# Designing a minibinder against FabZ

The target, 3-hydroxyacyl-[acyl-carrier-protein] dehydratase FabZ from Planctomycetaceae: MDQEQIKECIPHRDPFLWIDEVLELSENNIHATTYINPDLPVFQGHYPDFPIMPGVLQIEMALQAGAILISRKHALEADKVPVATRINNVKFKHMVRPGDTANVYVEVTERLKDTFYMTGKIVVDGQTCTRLDFAATATDSPG

The starting design, an 85-residue minibinder: GDDDDDDEEEVEVDITFPPEAGITPEEALALFEEDYREAMAEAEKIEDPERRAFVIFELKSLRALANALREAGMLGSINLRVKKR

Predicted complex (target, then binder):
């Protein structure tokens, strides 16, 4: 799944679209990737000699991957989108650096009506850098 | 290291987005600022310079997020701590 197909699943657009490619997609699991471009403005922050990808943006990568999975495999009503309502047990374990390719894994662990419970992790070179649990609820599109 | 790395200092966070009954976004921010102050004090004690810088960076990023969510009227809560095993 390339970026044009990803844009059919979620409303996010550049510069806010973080997912570059979906490599695997099943009923309850997604494996997506994003390249951590050294030229991103975020690397002009507090540590210019020590640039890292903020964990809060890694959370957003997981949320977007989860939204793609729900949109493609869990069939929402036409005017509903998944909106995160709770994020738990986030752990920022290791740095993600400019030039890395982040592997974003999200699994739907349970669905109760319009609420999806998921786990996510961001992996670089086989090392889990960030992990989280989160819940998203299908709600009416803003607009 | 191994995949879990449970012995390293790390930031742990729980976030909710819509305000819940009983706590306004402003009250939620005030509670966050208490957690943030305590977490920063623990982060400054981390011996390894690279780990210390990483933890402080993530705490500062979470503070920026908390302020943005409060301004948008979306801050439910952000609870954080620096964990050492």
């Amino acid at each position: 799944m390339d970026q044009e197909q990803i844009k059919e699943c979620i409303p996010h657009r550049d510069p806010f679209l973080w997912i570059d490619e979906v490599l695997e997609l099943s009923e309850n699991n997604i494996h997506a990737t994003t390249y951590i471009n050294p030229d991103l403005p975020v690397f002009q922050g507090h540590y210019p000699d020590f640039p890292i990808m903020p964990g809060v943006l890694q959370i957003e990568m997981a949320l977007q991957a989860g939204a793609i999975l729900i949109s493609r495999k869990h069939a929402l009503e036409a005017d509903k989108v998944p909106v995160a309502t709770r994020i738990n047990n986030v752990k920022f374990k290791h740095m993600v650096r400019p030039g890395d390719t982040a592997n974003v894994y999200v699994e739907v662990t349970e669905r109760l009506k319009d609420t999806f419970y998921m786990t996510g992790k961001i992996v670089v070179d086989g090392q889990t850098c960030t992990r989280l649990d989160f819940a998203a609820t299908a709600t009416d599109s803003p607009g | 290291g191994d995949d879990d790395d449970d012995d390293e200092e790390e930031v742990e966070v729980d976030i909710t987005f819509p305000p819940e009954a009983g706590i306004t976004p402003e009250e939620a921010l005030a509670l966050f600022e208490e957690d943030y102050r305590e977490a920063m004090a623990e982060a400054e004690k981390i011996e390894d310079p690279e780990r210390r810088a990483f933890v402080i960076f993530e705490l500062k990023s979470l503070r920026a997020l908390a302020n943005a969510l409060r301004e948008a009227g979306m801050l439910g809560s952000i609870n954080l701590r620096v964990k050492k095993r």

The site combined a target strand, running roughly from A84 to F92, with a neighbouring, largely hydrophobic surface that included Y47, F50, I52, P54, V56 and M95. The binder's first strand paired with that strand through backbone hydrogen bonds, while its second helix lay across the surface alongside. The target's F92 touched both.

All structures and binding changes here were computed by a model that scores predicted interfaces, rather than measured.

Round 1. Three changes went into the starting binder together: V to F at position 13 in the first strand, and R to D at position 51 and E to N at position 58 in the second helix. The result scored far below the start, which remained the running best. F13 kept its backbone pairing and added packing against the target's I59, V90 and F92, but the binder's nearby V11 lost its hold on F92. The helix changes removed hydrogen bonds to the target backbone at K93 and G55, and binder E50 came away from target M95. Either crowding along the strand or the missing bonds could have contributed.

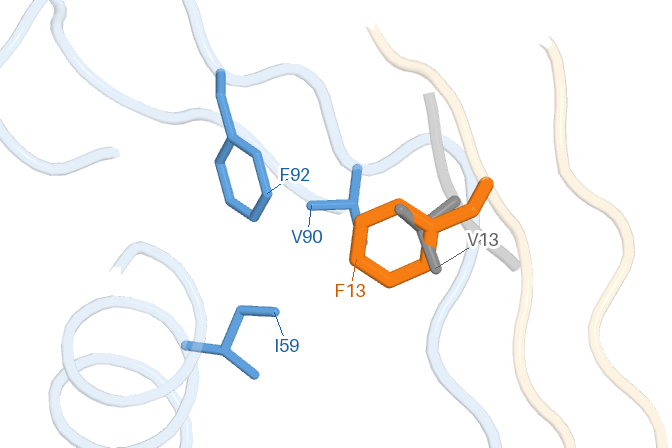
V to F at position 13, with the old side chain in gray, the new one in orange and target residues I59, V90 and F92 in blue. These views use one predicted model apiece and draw its polar contacts as dashes; the description keeps to bonds found in a majority of the models.

Round 2. Changing E to L at position 8, in the loop before the first strand, improved predicted binding and gave a new running best. The glutamate had only grazed the target's K93 and H94, and the leucine only grazed H94. Binder V13 also lost a backbone hydrogen bond with target N89, so the contacts do not explain the gain.

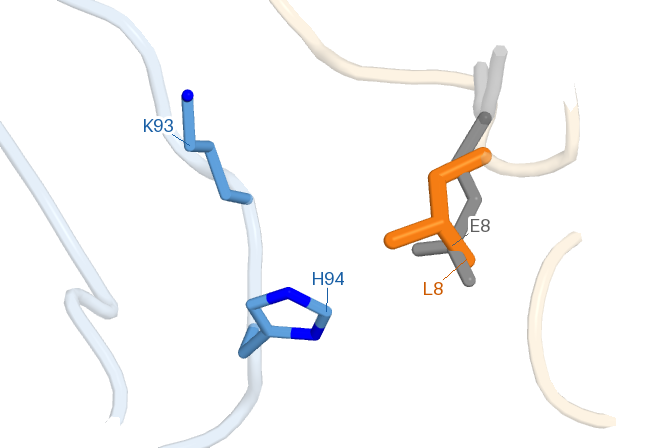
E to L at position 8, beside target residues K93 and H94.

Round 3. A to R at position 53, in the second helix, left predicted binding about the same and was not kept. Like alanine, arginine rested against the target's F50, and it also reached D49 to form a salt bridge. Elsewhere, binder D5 gained contact with target H94, while binder K60 lost its packing against target Y47. A salt bridge may add little when both charges must give up favourable interactions with water to make it.

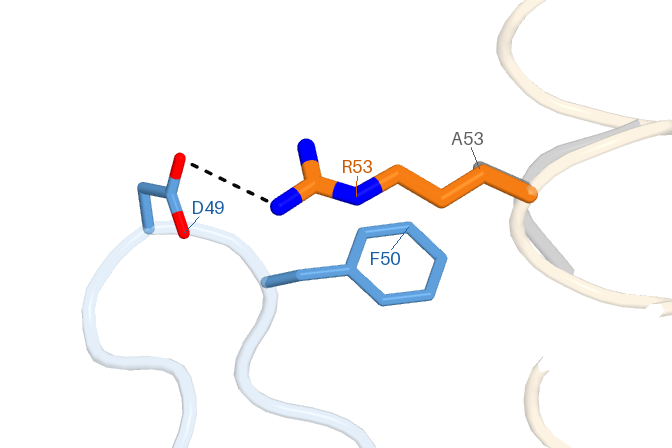
A to R at position 53, with target residues D49 and F50.

Round 4. V to A at position 13 brought a predicted gain and was carried forward. Valine had leaned on the target's V90 and F92. Alanine gave up that packing but paired its backbone with both N89 and V90, restoring the bond lost in round 2. Although valine generally suits strands better, the smaller side chain may have let these two strands settle together.

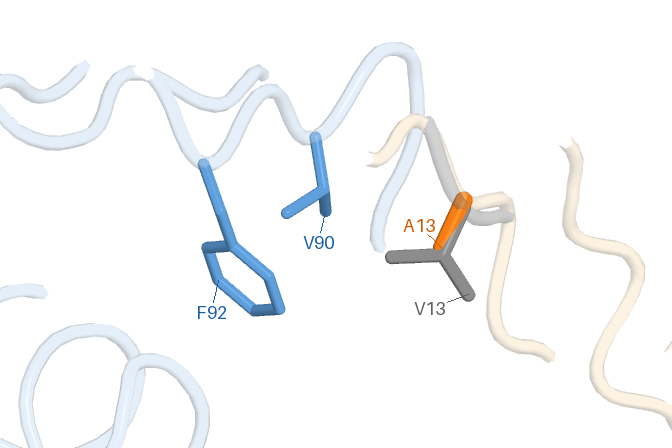
V to A at position 13, with target residues V90 and F92.

Round 5. R to M at position 51 caused a large predicted loss and was discarded. Arginine had hydrogen-bonded to the target's H94 and to the backbone of K93, whereas methionine found no lasting contact. Methionine is also long and flexible, but its side chain cannot donate hydrogen bonds. Because this change came alone, it suggests that arginine's polar tip anchored the helix to this target loop.

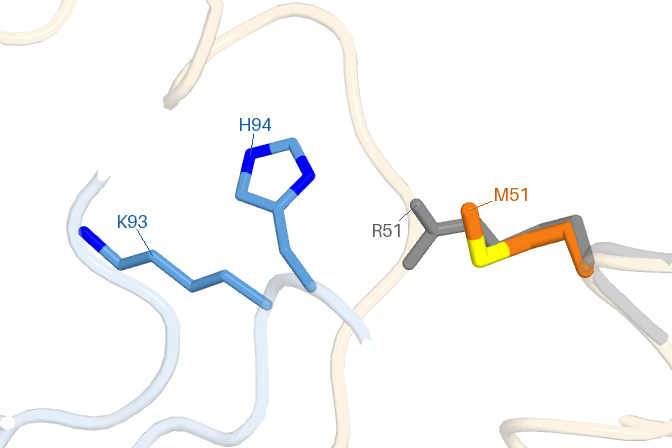
R to M at position 51, near target residues K93 and H94.

Round 6. A to R at position 53, now on the design carrying A13, scored about level with the running best. Arginine again added a salt bridge to the target's D49 while keeping the contact with F50. Alanine stayed.

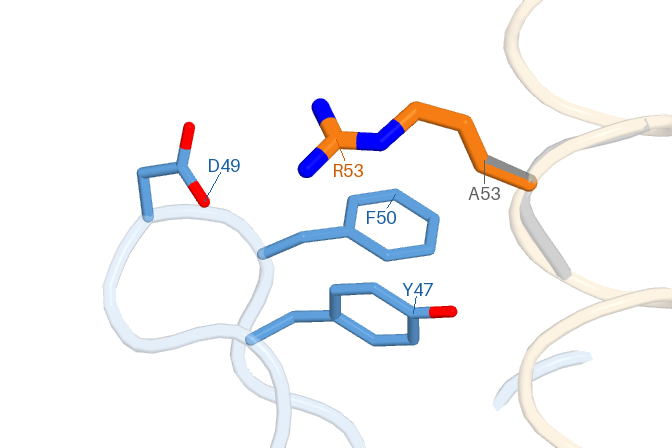
A to R at position 53, with target residues Y47, D49 and F50.

Round 7. With L to H at position 8, predicted binding was essentially unchanged, and leucine was retained. Histidine settled against the target's H94, which leucine had only brushed. Closer contact from this loop position apparently offered little.

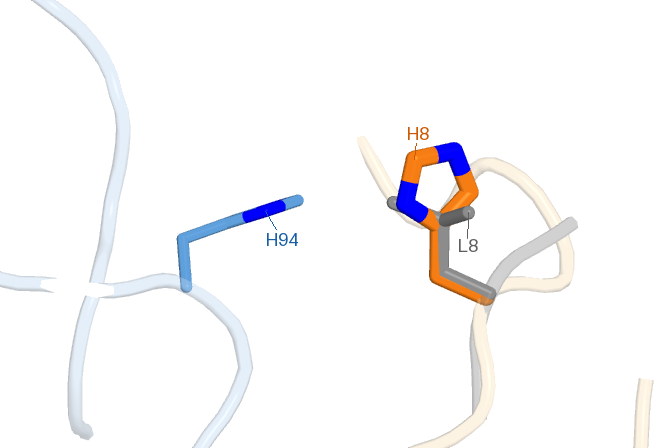
L to H at position 8, next to target residue H94.

Round 8. The first strand took three changes: E to Y at position 10, D to N at position 14 and F to L at position 17. Together they scored above the running best and replaced it. Y10 lay against the target's K91 and K93, as glutamate had, and its ring may have suited the long carbon stems of those lysines. N14 kept a hydrogen bond to the backbone of target N89 but lost the one to N88. L17 preserved backbone pairing with target T85 while giving up phenylalanine's packing against A84, T85 and I87. Binder E12 also lost contact with target K91. These mostly thinner contacts do not account for the gain, and no single change can take the credit.

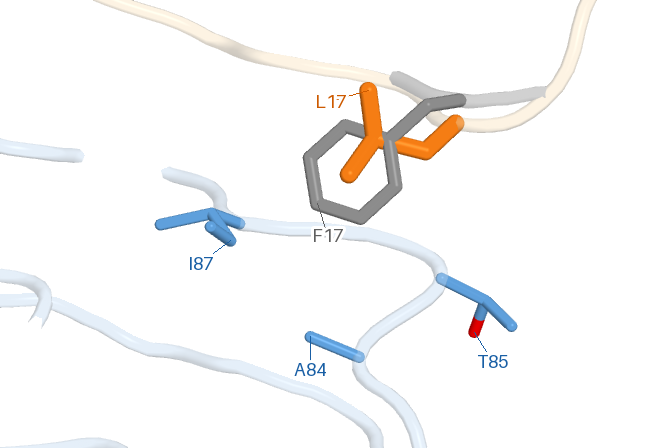
F to L at position 17, with target residues A84, T85 and I87.

Round 9. T to I at position 16, in the first strand, produced no clear predicted gain or loss and was not adopted. Threonine's hydrogen bond to the target's R86 gave way to isoleucine packing against the same residue. Arginine has both a polar tip and a nonpolar stem, which may be why either partner served.

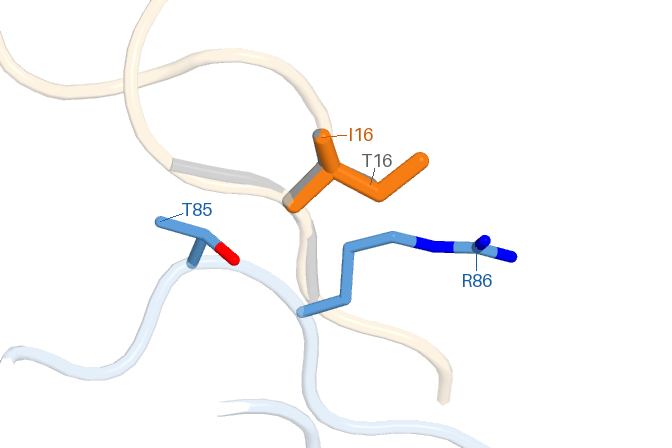
T to I at position 16, with target residues T85 and R86.

Round 10. This round combined D to G at position 7 in the opening loop, R to A at position 37 in the first helix, and A to R at position 53. Predicted binding was about unchanged, so the running best stood. Positions 7 and 37 had no stable contact with the target before or after. R53 once more touched target F50 and added the bridge to D49.

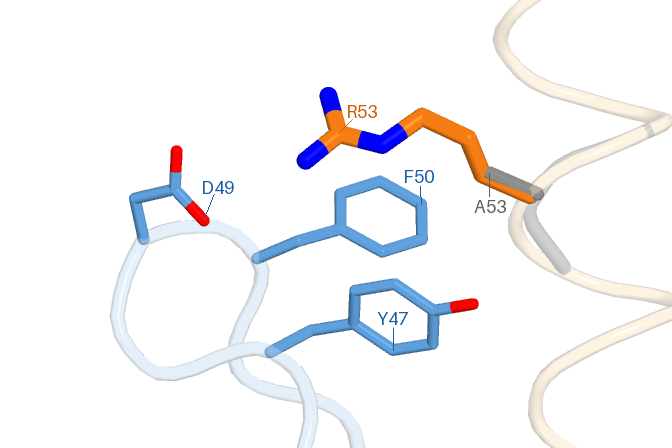
A to R at position 53, shown among target residues Y47, D49 and F50.

Round 11. Tried alone on the same running best, A to R at position 53 again scored about the same and was set aside. Its contacts with the target's D49 and F50 matched those of round 10, making it unlikely that the other two changes there had masked a benefit.

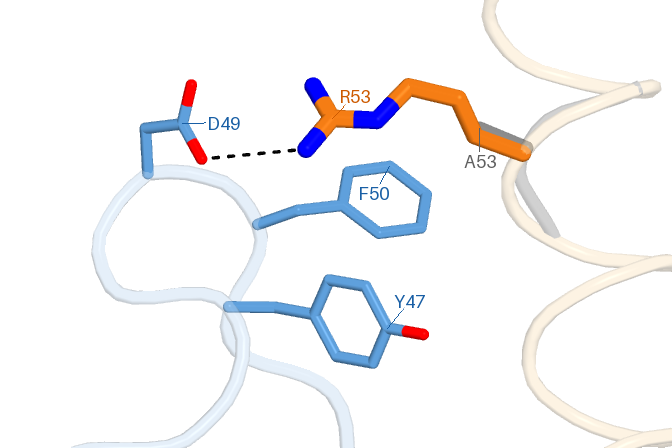
Target residues Y47, D49 and F50 around the A to R change at position 53.

Round 12. T to I at position 16, A to T at position 21 and A to R at position 53 together left predicted binding roughly where it was, and none was kept. I16 traded the hydrogen bond to target R86 for packing, R53 added its bridge to target D49, and position 21, in a loop, made no lasting contact either way. Two individually neutral interface changes did not add up to a gain in this combination.

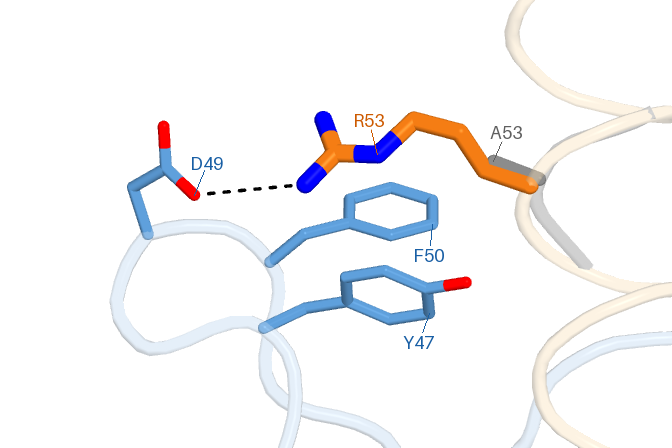
A to R at position 53, beside target residues Y47, D49 and F50.

Round 13. P to S at position 18, in the loop after the first strand, scored on a par with the running best, so proline remained. Neither residue engaged the target steadily. The binder's neighbouring L17 picked up packing against target A84 and T85, perhaps because serine loosened the backbone, but with no evident benefit.

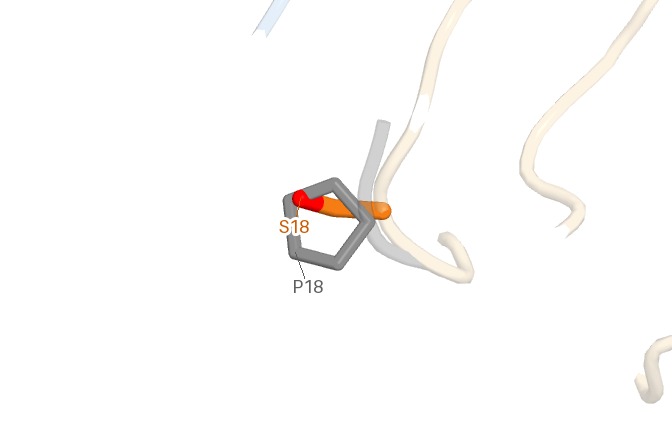
P to S at position 18, with no target residue close enough to be drawn.

Round 14. R to Q at position 51 and L to N at position 62, both in the second helix, came with R to V at position 85, the binder's last residue. Predicted binding was sharply reduced, and all three were dropped. Q51 lost the hydrogen bond to the backbone of target K93. N62 still touched target F92 but no longer V56, and placed a polar group on a hydrophobic surface. V85 lost only a glancing contact with K93. Further along the helix, binder E50 lost both its packing against target M95 and its salt bridge to R97, and binder F54 lost target I52. Round 5 makes position 51 a likely contributor, though its share cannot be separated here.

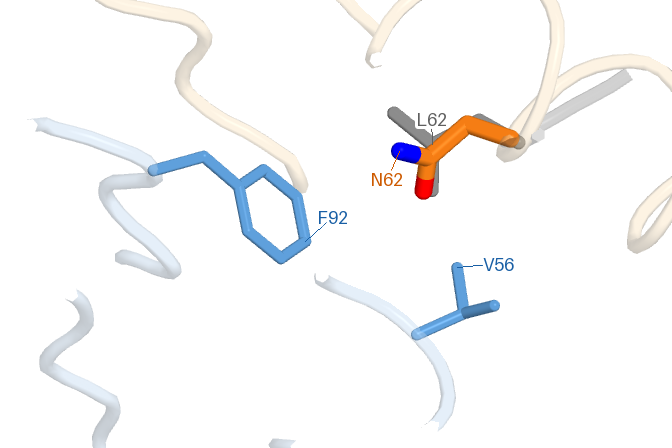
L to N at position 62, with target residues V56 and F92.

Round 15. F to W at position 54, in the second helix, made little difference to predicted binding and was not carried forward. Tryptophan kept phenylalanine's contacts with the target's I52, F92, K93, H94 and M95, and reached F50 as well. There seemed to be room for a larger ring, but no reward for it.

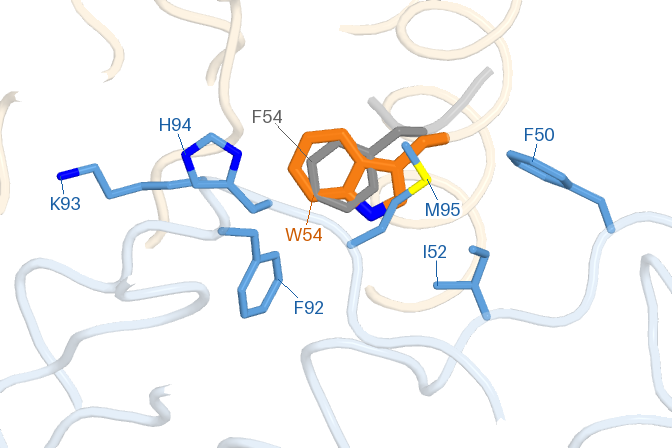
F to W at position 54, among target residues F50, I52, F92, K93, H94 and M95.

Round 16. F to G at position 57, a turn further along that helix, scored below the running best and was rejected. The ring had covered the target's Y47, I52 and P54, whereas glycine offered only a backbone hydrogen bond to Y47. Binder S61 gained a hydrogen bond to target H46, but binder F54 lost contact with target I52. The new polar bonds probably could not replace the hydrophobic packing, and glycine may also have weakened the helix.

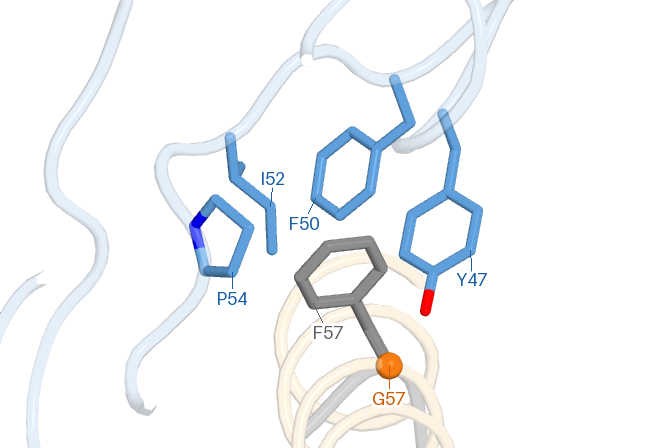
F to G at position 57, with target residues Y47, F50, I52 and P54.

The best design overall was the one from round 8, which scored far above the start. It carried E to L at position 8, E to Y at position 10, V to A at position 13, D to N at position 14 and F to L at position 17.

Its sequence: GDDDDDDLEYVEANITLPPEAGITPEEALALFEEDYREAMAEAEKIEDPERRAFVIFELKSLRALANALREAGMLGSINLRVKKR

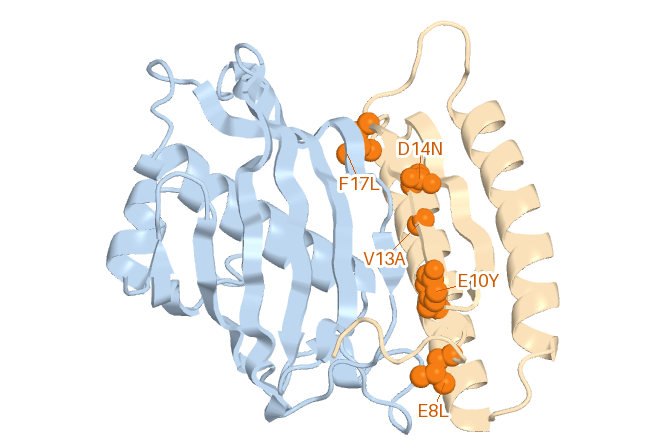
The final complex, with the target in pale blue, the binder in pale orange and side chains that differ from the start as orange spheres.

Against this target, the predictions favoured a binder strand that paired its backbone with the target's through positions 11, 13, 15 and 17. A small side chain suited position 13, where alanine scored above valine and phenylalanine appeared only in a combination that fell far behind. The binder's Y10, N14 and L17 were favoured as a group. Leucine or histidine served at position 8, and threonine or isoleucine at 16.

On the second helix, the predictions favoured keeping the original anchors: arginine at 51 to bond with the backbone of target K93, an aromatic ring at 54 between target I52 and the stretch from F92 to M95, and phenylalanine at 57 over target Y47 and P54. The binder's E50, E58 and hydrophobic L62 completed that face, though none was tested alone. The changes to avoid were replacing R51, stripping the ring from position 57 and, less certainly, putting asparagine at 58 or 62. Extra contacts were not enough in themselves, since neither a salt bridge from position 53 nor a larger ring at 54 improved predicted binding.